Researcher: We have a nanobody and want to learn what makes it better against a GAF domain-containing protein from Sphingomonas. The target sequence, possibly one domain of the protein, is MPDPMMVADEPARQDAVDRLDFRSKRWNDRLQGVVERAAELARTPIGAISIIDRARQWMIAKCGDVDGDVPRALSFCALAIHRPGEALVVPDALRDPRFANNPLVAKTPPIRFYVGIPLVDRGGYPLGALCVIDHEARDSLPDLYDLAALAREAERIFVQPN
The starting binder sequence is QVQLQESGGGLVQAGGSLRLSCAASGRISSDYLVGWFRQAPGKEREFVATVLWSGGSAVYADFVKGRFTLSRDNAKNMVYLQMNSLKPEDTAVYYCGAEELKGGFINFLRPAYWGQGTQVTVSS

Here is the predicted structure of the unmutated complex.
């Protein structure tokens, strides 16, 4: 079971997050467009872009009602970043042993459906994820290929000067 | 553990139709993504259409929306691709692919299991 606090090369990953300097950037309007398109594409009430910074998840862009600034130990995105070439798919968080006892699944509004596409820097280090979230479980997936295209768009925005 | 075999390819004129079949042997569970990919000469293999084995709507690449329909018969372990209004640009080797959702993760771009492919050639 992957440790959400430790990816394979966490020091290098954190260095990449530090170089992004996301708290000082002003790209939010562009990233807001990405998350809105992701939610629309997936027909979910929530779309978001997260950064996993040390022990916390920060949602630097989001649409919909979600508590995006949470401890890394509770973060779905913190698990997603373990496999930067893949999507994390949680069709029903209550039926997933990694999340069934997670407070975010039990609260109001709950997280029940999650899909996350890791966002990487130019060196391939995962910074966080583009994700779509629903308060209800689902038995079908959104278009993962279009979501990945949106994830690449967010990555291009990350490297642009403000 | 999962083996896939395509059939139904051939030569067809533009505007025509073909139906591809993919027979899966072995056990495909509800946690599999299955579907079709294609590779034209000199190009990388690209996604065409996929669906979760458990159900739900199929997802299609933009270049085939409205022309291709993916269906499955879980009782027979079959996946089908109905290809209508074919264009010369659709000429490629078509592959059936399957990928298990492992620990919640899915490599949707590079499935672990592939068939040998079936050639589709669309003449103008």
């Amino acid at each position: 079971m992957p440790d959400p606090m430790m990816v394979a090369d966490e020091p290098a990953r954190q260095d990449a997050v530090d170089r992004l300097d996301f708290r000082s950037k002003r790209w939010n309007d562009r990233l807001q467009g990405v998350v809105e398109r992701a939610a629309e594409l997936a027909r979910t009430p929530i779309g978001a872009i997260s950064i996993i910074d040390r022990a916390r998840q920060w949602m630097i862009a989001k649409c919909g009602d979600v508590d995006g600034d949470v401890p890394r130990a509770l973060s779905f995105c913190a698990l997603a970043i373990h496999r930067p070439g893949e999507a994390l798919v949680v069709p029903d968080a209550l039926r997933d042993p990694r999340f069934a006892n997670n407070p975010l699944v039990a609260k109001t509004p709950p997280i029940r459906f999650y899909v996350g596409i890791p966002l990487v820097d130019r060196g391939g280090y995962p910074l966080g994820a583009l994700c779509v979230i629903d308060h209800e479980a689902r038995d079908s997936l959104p278009d993962l290929y279009d979501l990945a295209a949106l994830a690449r768009e967010a990555e291009r925005i990350f490297v642009q000067p403000n | 553990q999962v083996q896939l075999q395509e059939s139904g390819g051939g030569l067809v004129q533009a505007g025509g139709s073909l139906r591809l079949s993919c027979a899966a042997s072995g056990r495909i569970s509800s946690d599999y993504l299955v579907g079709w990919f294609r590779q034209a000469p000199g190009k990388e293999r690209e996604f065409v259409a996929t669906v979760l084995w458990s159900g739900g709507s199929a997802v299609y690449a933009d270049f085939v929306k409205g022309r291709f329909t993916l269906s499955r018969d879980n009782a027979k372990n079959m996946v089908y691709l109905q290809m209508n209004s074919l264009k010369p640009e659709d000429t490629a080797v078509y592959y059936c692919g399957a990928e298990e959702l492992k620990g919640g993760f899915i490599n949707f771009l590079r499935p672990a299991y592939w068939g040998q492919g079936t050639q589709v050639t669309v003449s103008s």
Where does the binder sit, and how far can we trust the picture?

Modeller: Every structure and every binding outcome here is computed, and none has been measured. Numbers run sequentially along each chain, so they are not a standard antibody scheme. The modelled site combines a greasy patch (the target's L79, A80, L88, V89, L144 and Y145) with charged residues (its R83, E86, R98, D143 and D146). The binder's third loop, CDR3, does most of the work. Its F105 packs among the target's L79, A80, R83, E86 and L88, and its F108 against A87, L144, Y145 and A148. The backbones of G103, G104, I106 and F108 hydrogen-bond to the target. From CDR2, L52 and V59 add packing near the target's S140 to D143, while framework residue D62 sits close to D146, a like charge.

Researcher: Would you be able to tell me whether G104S damages the interface between this binder and the target?

Modeller: G104 is in CDR3, where its backbone pairs with the backbone of the target's V89. Yes, predicted binding likely suffers, and the template stays as it is. The model finds no settled placement for the serine, so the contacts don't explain the loss.

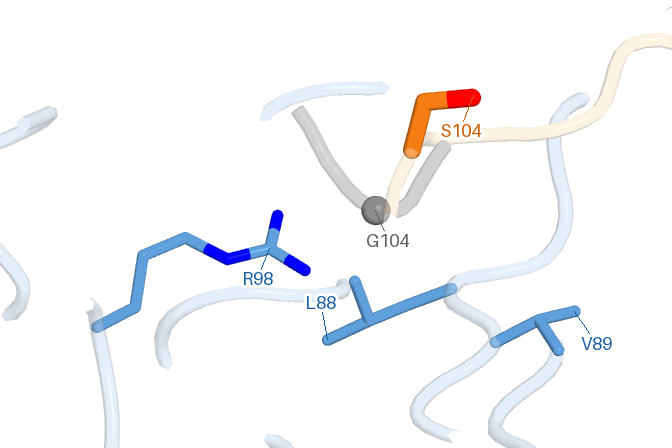
Close-up of G104S, with the old side chain in gray, the new one in orange and the target's L88, V89 and R98 in blue. These views use one predicted model apiece and draw its polar contacts as dashes; the description keeps to bonds found in a majority of the models.

Researcher: Next door, should I expect G103R to boost binding?

Modeller: The backbone of G103 hydrogen-bonds to the target's R98, and the target's R83 is also near. No, expect a decline in predicted binding; the template is unchanged. The arginine's position is not resolved with any confidence. A plausible reason is charge: it brings a positive side chain towards two positive target residues.

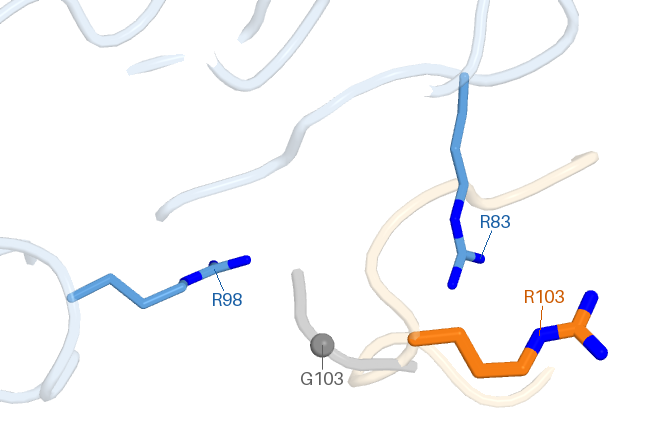
Close-up of G103R, laid onto the template's pose, with the target's R83 and R98.

Researcher: Is it true that G55S+V59W+I106L would leave binding to the target unaffected?

Modeller: In CDR2, G55 makes only light contact with the target's D139, and V59 packs on its D143. In CDR3, the backbone of I106 bonds with that of the target's A87. No, binding is predicted to drop, so the template stands. None of the three new side chains has a reliable modelled position, and since they were changed together, the loss can't be assigned to any one of them.

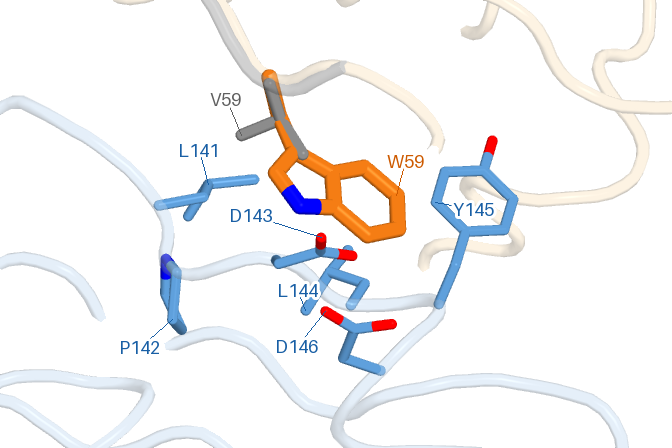
Close-up of V59W, laid onto the template's pose, with the target's L141, P142, D143, L144, Y145 and D146.

Researcher: Is it true, as my colleague thinks, that the K102W+F105D variant binds the target more poorly than the template? I would value your opinion.

Modeller: Both residues are in CDR3. K102 has no steady target contact, whereas F105 fills the greasy pocket formed by the target's L79, A80 and L88, with R83 and E86 at its edge. Yes, your colleague is right: the predicted loss is large, and the template is kept. Neither new side chain is placed confidently. Swapping a greasy ring for a charged acid in that pocket probably hurts, though K102W may contribute too.

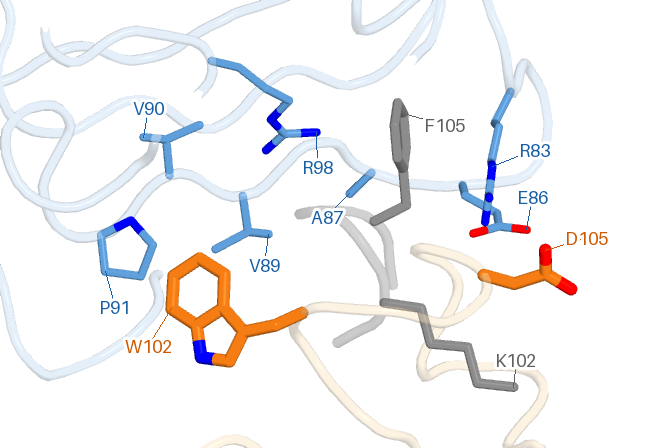
Close-up of F105D and K102W, laid onto the template's pose, with the target's R83, E86, A87, V89, V90, P91 and R98.

Researcher: Say we engineered L52V+I106V into the binder. Gain, loss, or no real change in binding?

Modeller: L52 packs on the target's S140 and L141, and I106 makes the backbone bond to A87. No real change is predicted, and the template is not replaced. The binder shifts in the model. V52 now packs on the target's D143, while V106 keeps its backbone bond and packs on V89 and L144. L33, F37 and V59 gain contacts, but L101 loses its packing on V89 and G103 its bond to R98. Gains and losses may simply offset each other.

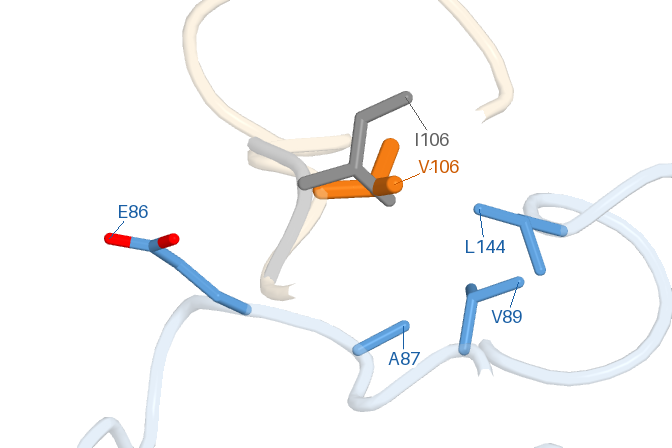
Close-up of I106V from the paired design, with the target's E86, A87, V89 and L144.

Researcher: Back to position 103. I was wondering whether you might tell me if the G103D change makes this a weaker binder of the target.

Modeller: G103 still offers only its backbone bond to the target's R98. Not weaker; stronger, in fact, by prediction, and G103D goes into the template. D103 keeps that backbone bond, and its side chain forms a salt bridge with the target's R83. The likely reason is opposite charge, the reverse of the arginine case. F37 also packs on the target's Y145 and I106 on V89, while L52 loses its contact with S140.

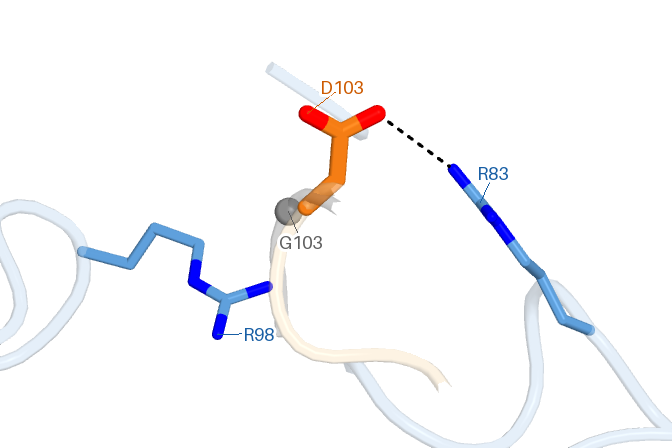
Close-up of G103D, with the target's R83 and R98.

Researcher: With D103 in place, would I106V on its own damage the interface?

Modeller: I106 now packs on the target's V89 as well as making the backbone bond to A87. Yes, predicted binding likely suffers, and badly, so the template keeps isoleucine. The valine has no dependable position in this model. The same substitution was roughly neutral beside L52V in the earlier template, so valine is not always harmful here, and the contacts don't explain the difference.

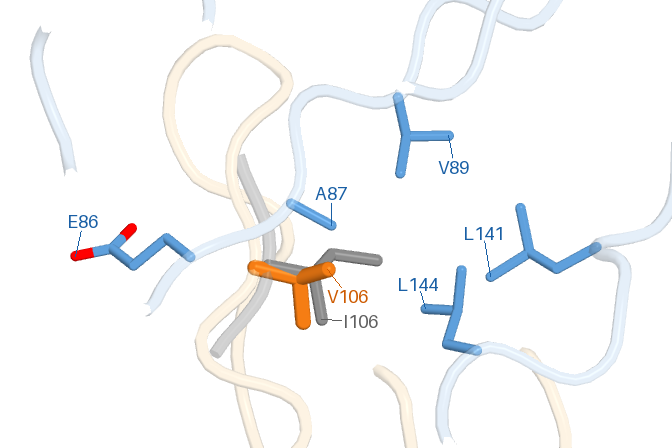
Close-up of I106V in the D103 template, with the target's E86, A87, V89, L141 and L144.

Researcher: Should I expect G104Y to boost binding?

Modeller: G104 still pairs backbone to backbone with the target's V89. No, expect a steep decline in predicted binding; glycine stays in the template. The model cannot settle where the tyrosine goes. A large ring probably fits poorly where there was no side chain at all.

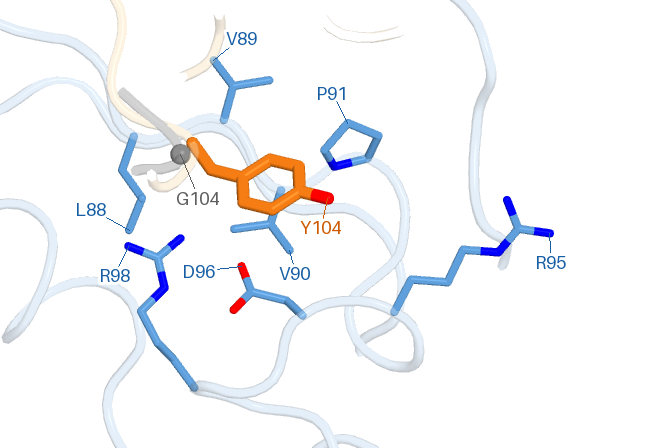
Close-up of G104Y, with the target's L88, V89, V90, P91, R95, D96 and R98.

Researcher: Is it true that L33E+G104Y would leave binding unaffected?

Modeller: L33, in CDR1, only grazes the target's L141, and G104 has the same backbone pairing as before. No, predicted binding would drop sharply, and the template is unchanged. Neither new residue is confidently placed. G104Y alone already gives a large loss, so it probably accounts for much of this one; what L33E adds can't be told.

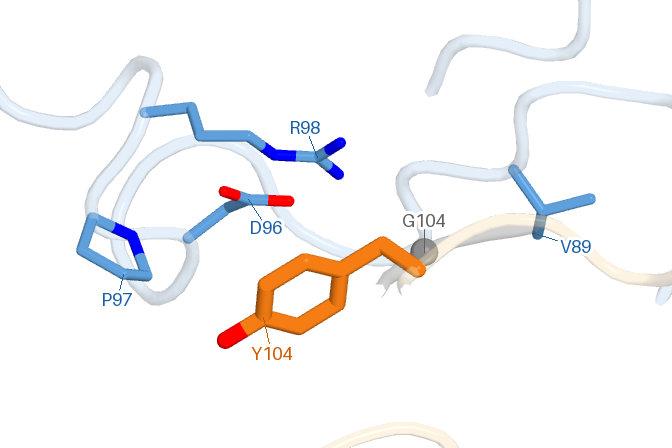
Close-up of G104Y from the paired design, with the target's V89, D96, P97 and R98.

Researcher: My colleague also thinks the L101I+K102R variant binds more poorly than the template. Is that true?

Modeller: These CDR3 neighbours touch the target only lightly, L101 at V89 and K102 at R83. No, it is predicted to bind more strongly, and both substitutions join the template. I101 lightly touches the target's V89 and L141, and the backbone of R102 hydrogen-bonds to R83. Elsewhere, E99 gains a hydrogen bond to Y145 and F108 packs on G85 and E86, while V59 loses D143 and F108 loses L144. Both changes are conservative in character, which may be why the loop tolerates them, but their shares of the gain can't be separated.

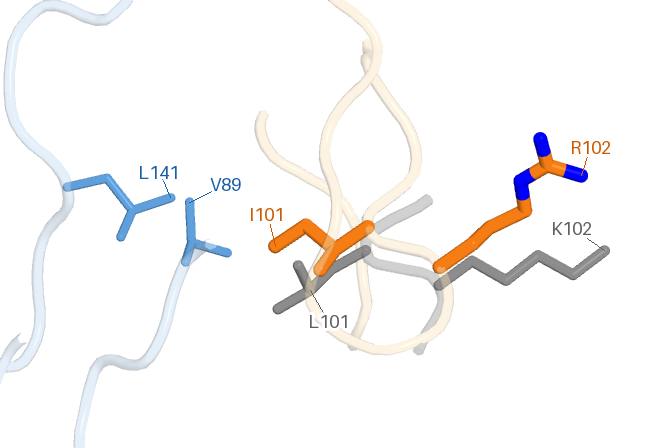
Close-up of L101I and K102R, with the target's V89 and L141.

Researcher: Say we engineered P111L into the binder. Gain, loss, or no real change?

Modeller: P111, late in CDR3, has no steady contact with the target. A gain is predicted, and P111L is carried forward. L111 lightly touches the target's Y145, V59 packs on D143 again, and I101 packs on V89. In exchange, E99 loses its bond to Y145 and I106 its packing on L144. A greasy side chain beside an aromatic one is a reasonable, if modest, explanation.

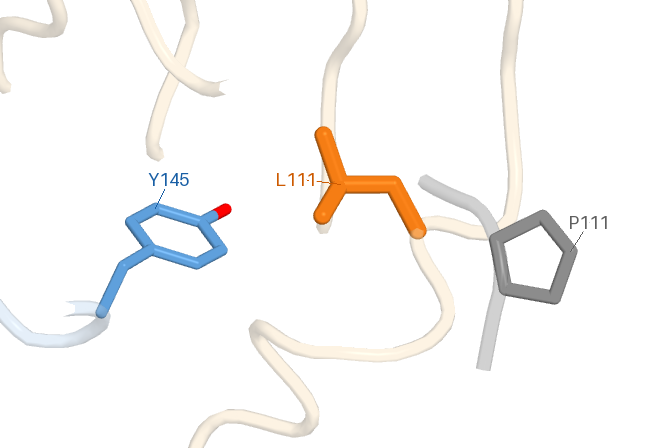
Close-up of P111L, with the target's Y145.

Researcher: I was wondering whether the I106F change makes this a weaker binder of the target.

Modeller: I106 holds its backbone bond to the target's A87. Yes, a much weaker binder by prediction, so isoleucine stays in the template. F106 keeps that bond and even packs on the target's L144 and Y145. Yet F108 loses its backbone bond to Y145, L109 its packing there, and F105 its contact with A80. The bulkier ring possibly crowds its neighbours out of place.

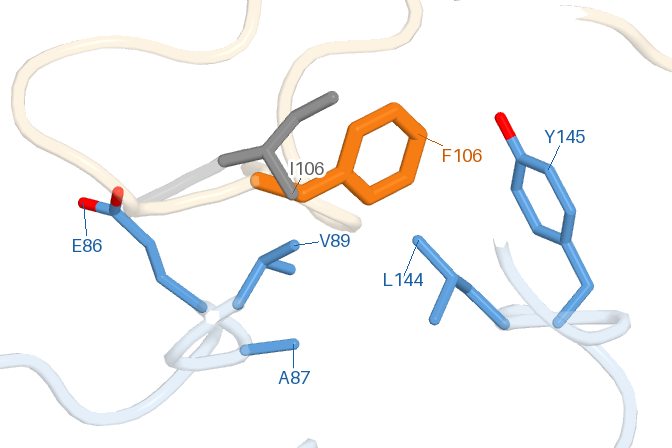
Close-up of I106F, with the target's E86, A87, V89, L144 and Y145.

Researcher: Turning to CDR2, would S57E damage the interface?

Modeller: S57 lightly touches the target's D139 and S140. No, it likely benefits binding, according to the prediction, and E57 enters the template. The glutamate keeps only a light contact with S140, while nearby L52 packs on S140 again. Those small changes don't really explain the gain, particularly with the acidic D139 close by.

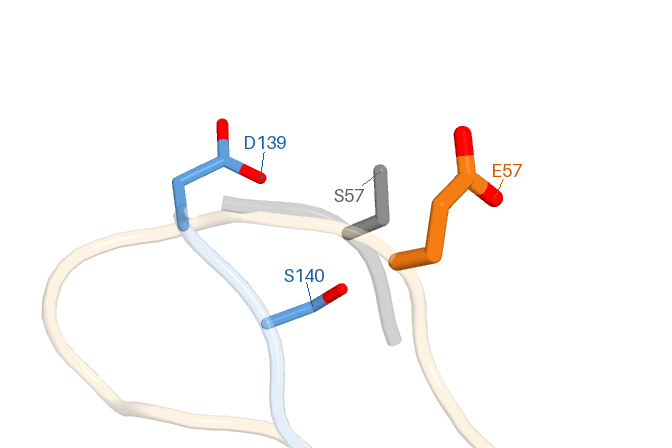
Close-up of S57E, with the target's D139 and S140.

Researcher: Should I expect Y32F to boost binding?

Modeller: Y32 is in CDR1 and has no steady contact with the target. No, expect no change in predicted binding; the template keeps tyrosine. F32 doesn't reach the target either, which fits a neutral result.

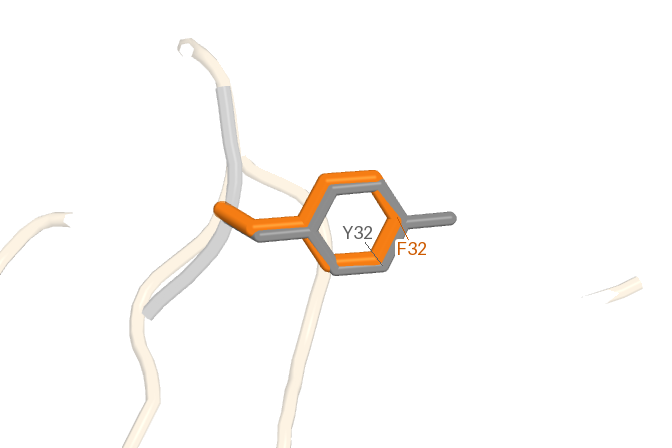
Close-up of Y32F, with no target residue near enough to be drawn.

Researcher: Is it true that D31N+Y32F+E99D would leave binding unaffected?

Modeller: None of the three, two in CDR1 and one in CDR3, has a steady target contact in the template. No, predicted binding would rise, and all three are carried forward. The new side chains don't touch the target either. What changes is elsewhere: D103 shows its salt bridge with the target's R83, and F108 packs on E86. Any effect is therefore probably indirect. Y32F alone was neutral, but D31N and E99D haven't been separated.

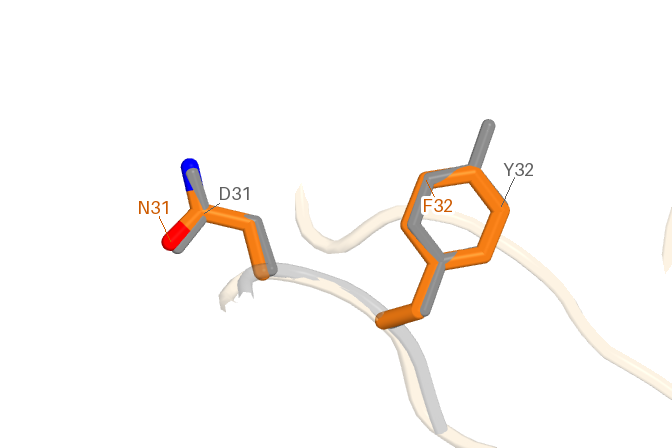
Close-up of D31N and Y32F, with no target residue near enough to be drawn.

Researcher: My colleague expects the G104N variant to bind more poorly than this template. Do you agree?

Modeller: G104 still has its backbone pairing with the target's V89. No, binding is predicted to be comparable, and the template keeps glycine. N104 retains the pairing, and its side chain hydrogen-bonds to the backbone of V89 and to R98, and packs on F99. I106 also packs on V89, but F105 loses L79. The new polar contacts may be offset by that loss.

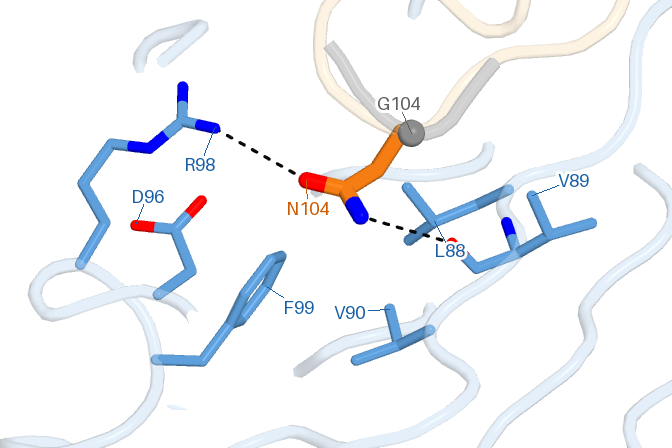
Close-up of G104N, with the target's L88, V89, V90, D96, R98 and F99.

Researcher: So which design comes out best?

Modeller: The template that G104N was tried on. It carries D31N, Y32F, S57E, E99D, L101I, K102R, G103D and P111L, and is predicted to bind far better than the start. Its sequence is QVQLQESGGGLVQAGGSLRLSCAASGRISSNFLVGWFRQAPGKEREFVATVLWSGGEAVYADFVKGRFTLSRDNAKNMVYLQMNSLKPEDTAVYYCGADEIRDGFINFLRLAYWGQGTQVTVSS

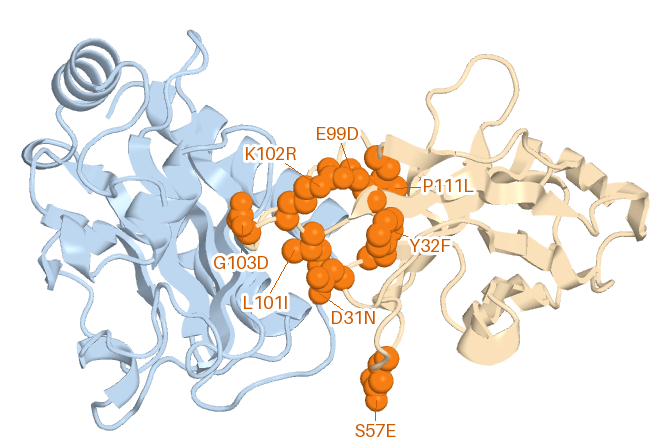
The whole final complex, with the target in pale blue, the binder in pale orange and the side chains that differ from the start as orange spheres.

Researcher: What, then, does this target want from a binder?

Modeller: The predictions favor a CDR3 that is greasy where it meets the greasy patch and acidic where it meets the arginines. At 105 and 108, large aromatic side chains suit the target's pocket and the surface around Y145; the one design with an acid at 105 fared far worse, though K102W came with it. At 103, an acid facing the target's R83 is favored and an arginine is not.

Position 104 needs its backbone pairing with V89. Glycine is the safe choice, asparagine looks equivalent, serine is worse and tyrosine much worse. At 106, isoleucine is the best supported: phenylalanine is strongly disfavored, and valine depends on its surroundings. Leucine there was tried only in a losing combination.

Around the core, L52 and V59 supply modest greasy contacts, and leucine at 111 helps. Glutamate at 57 is favored for reasons the contacts don't show. The gains that came with I101 and R102, and with N31 and D99, belong to combinations, so their separate worth is open. D62 still sits near the target's D146 with the same charge, and no design here tests a replacement.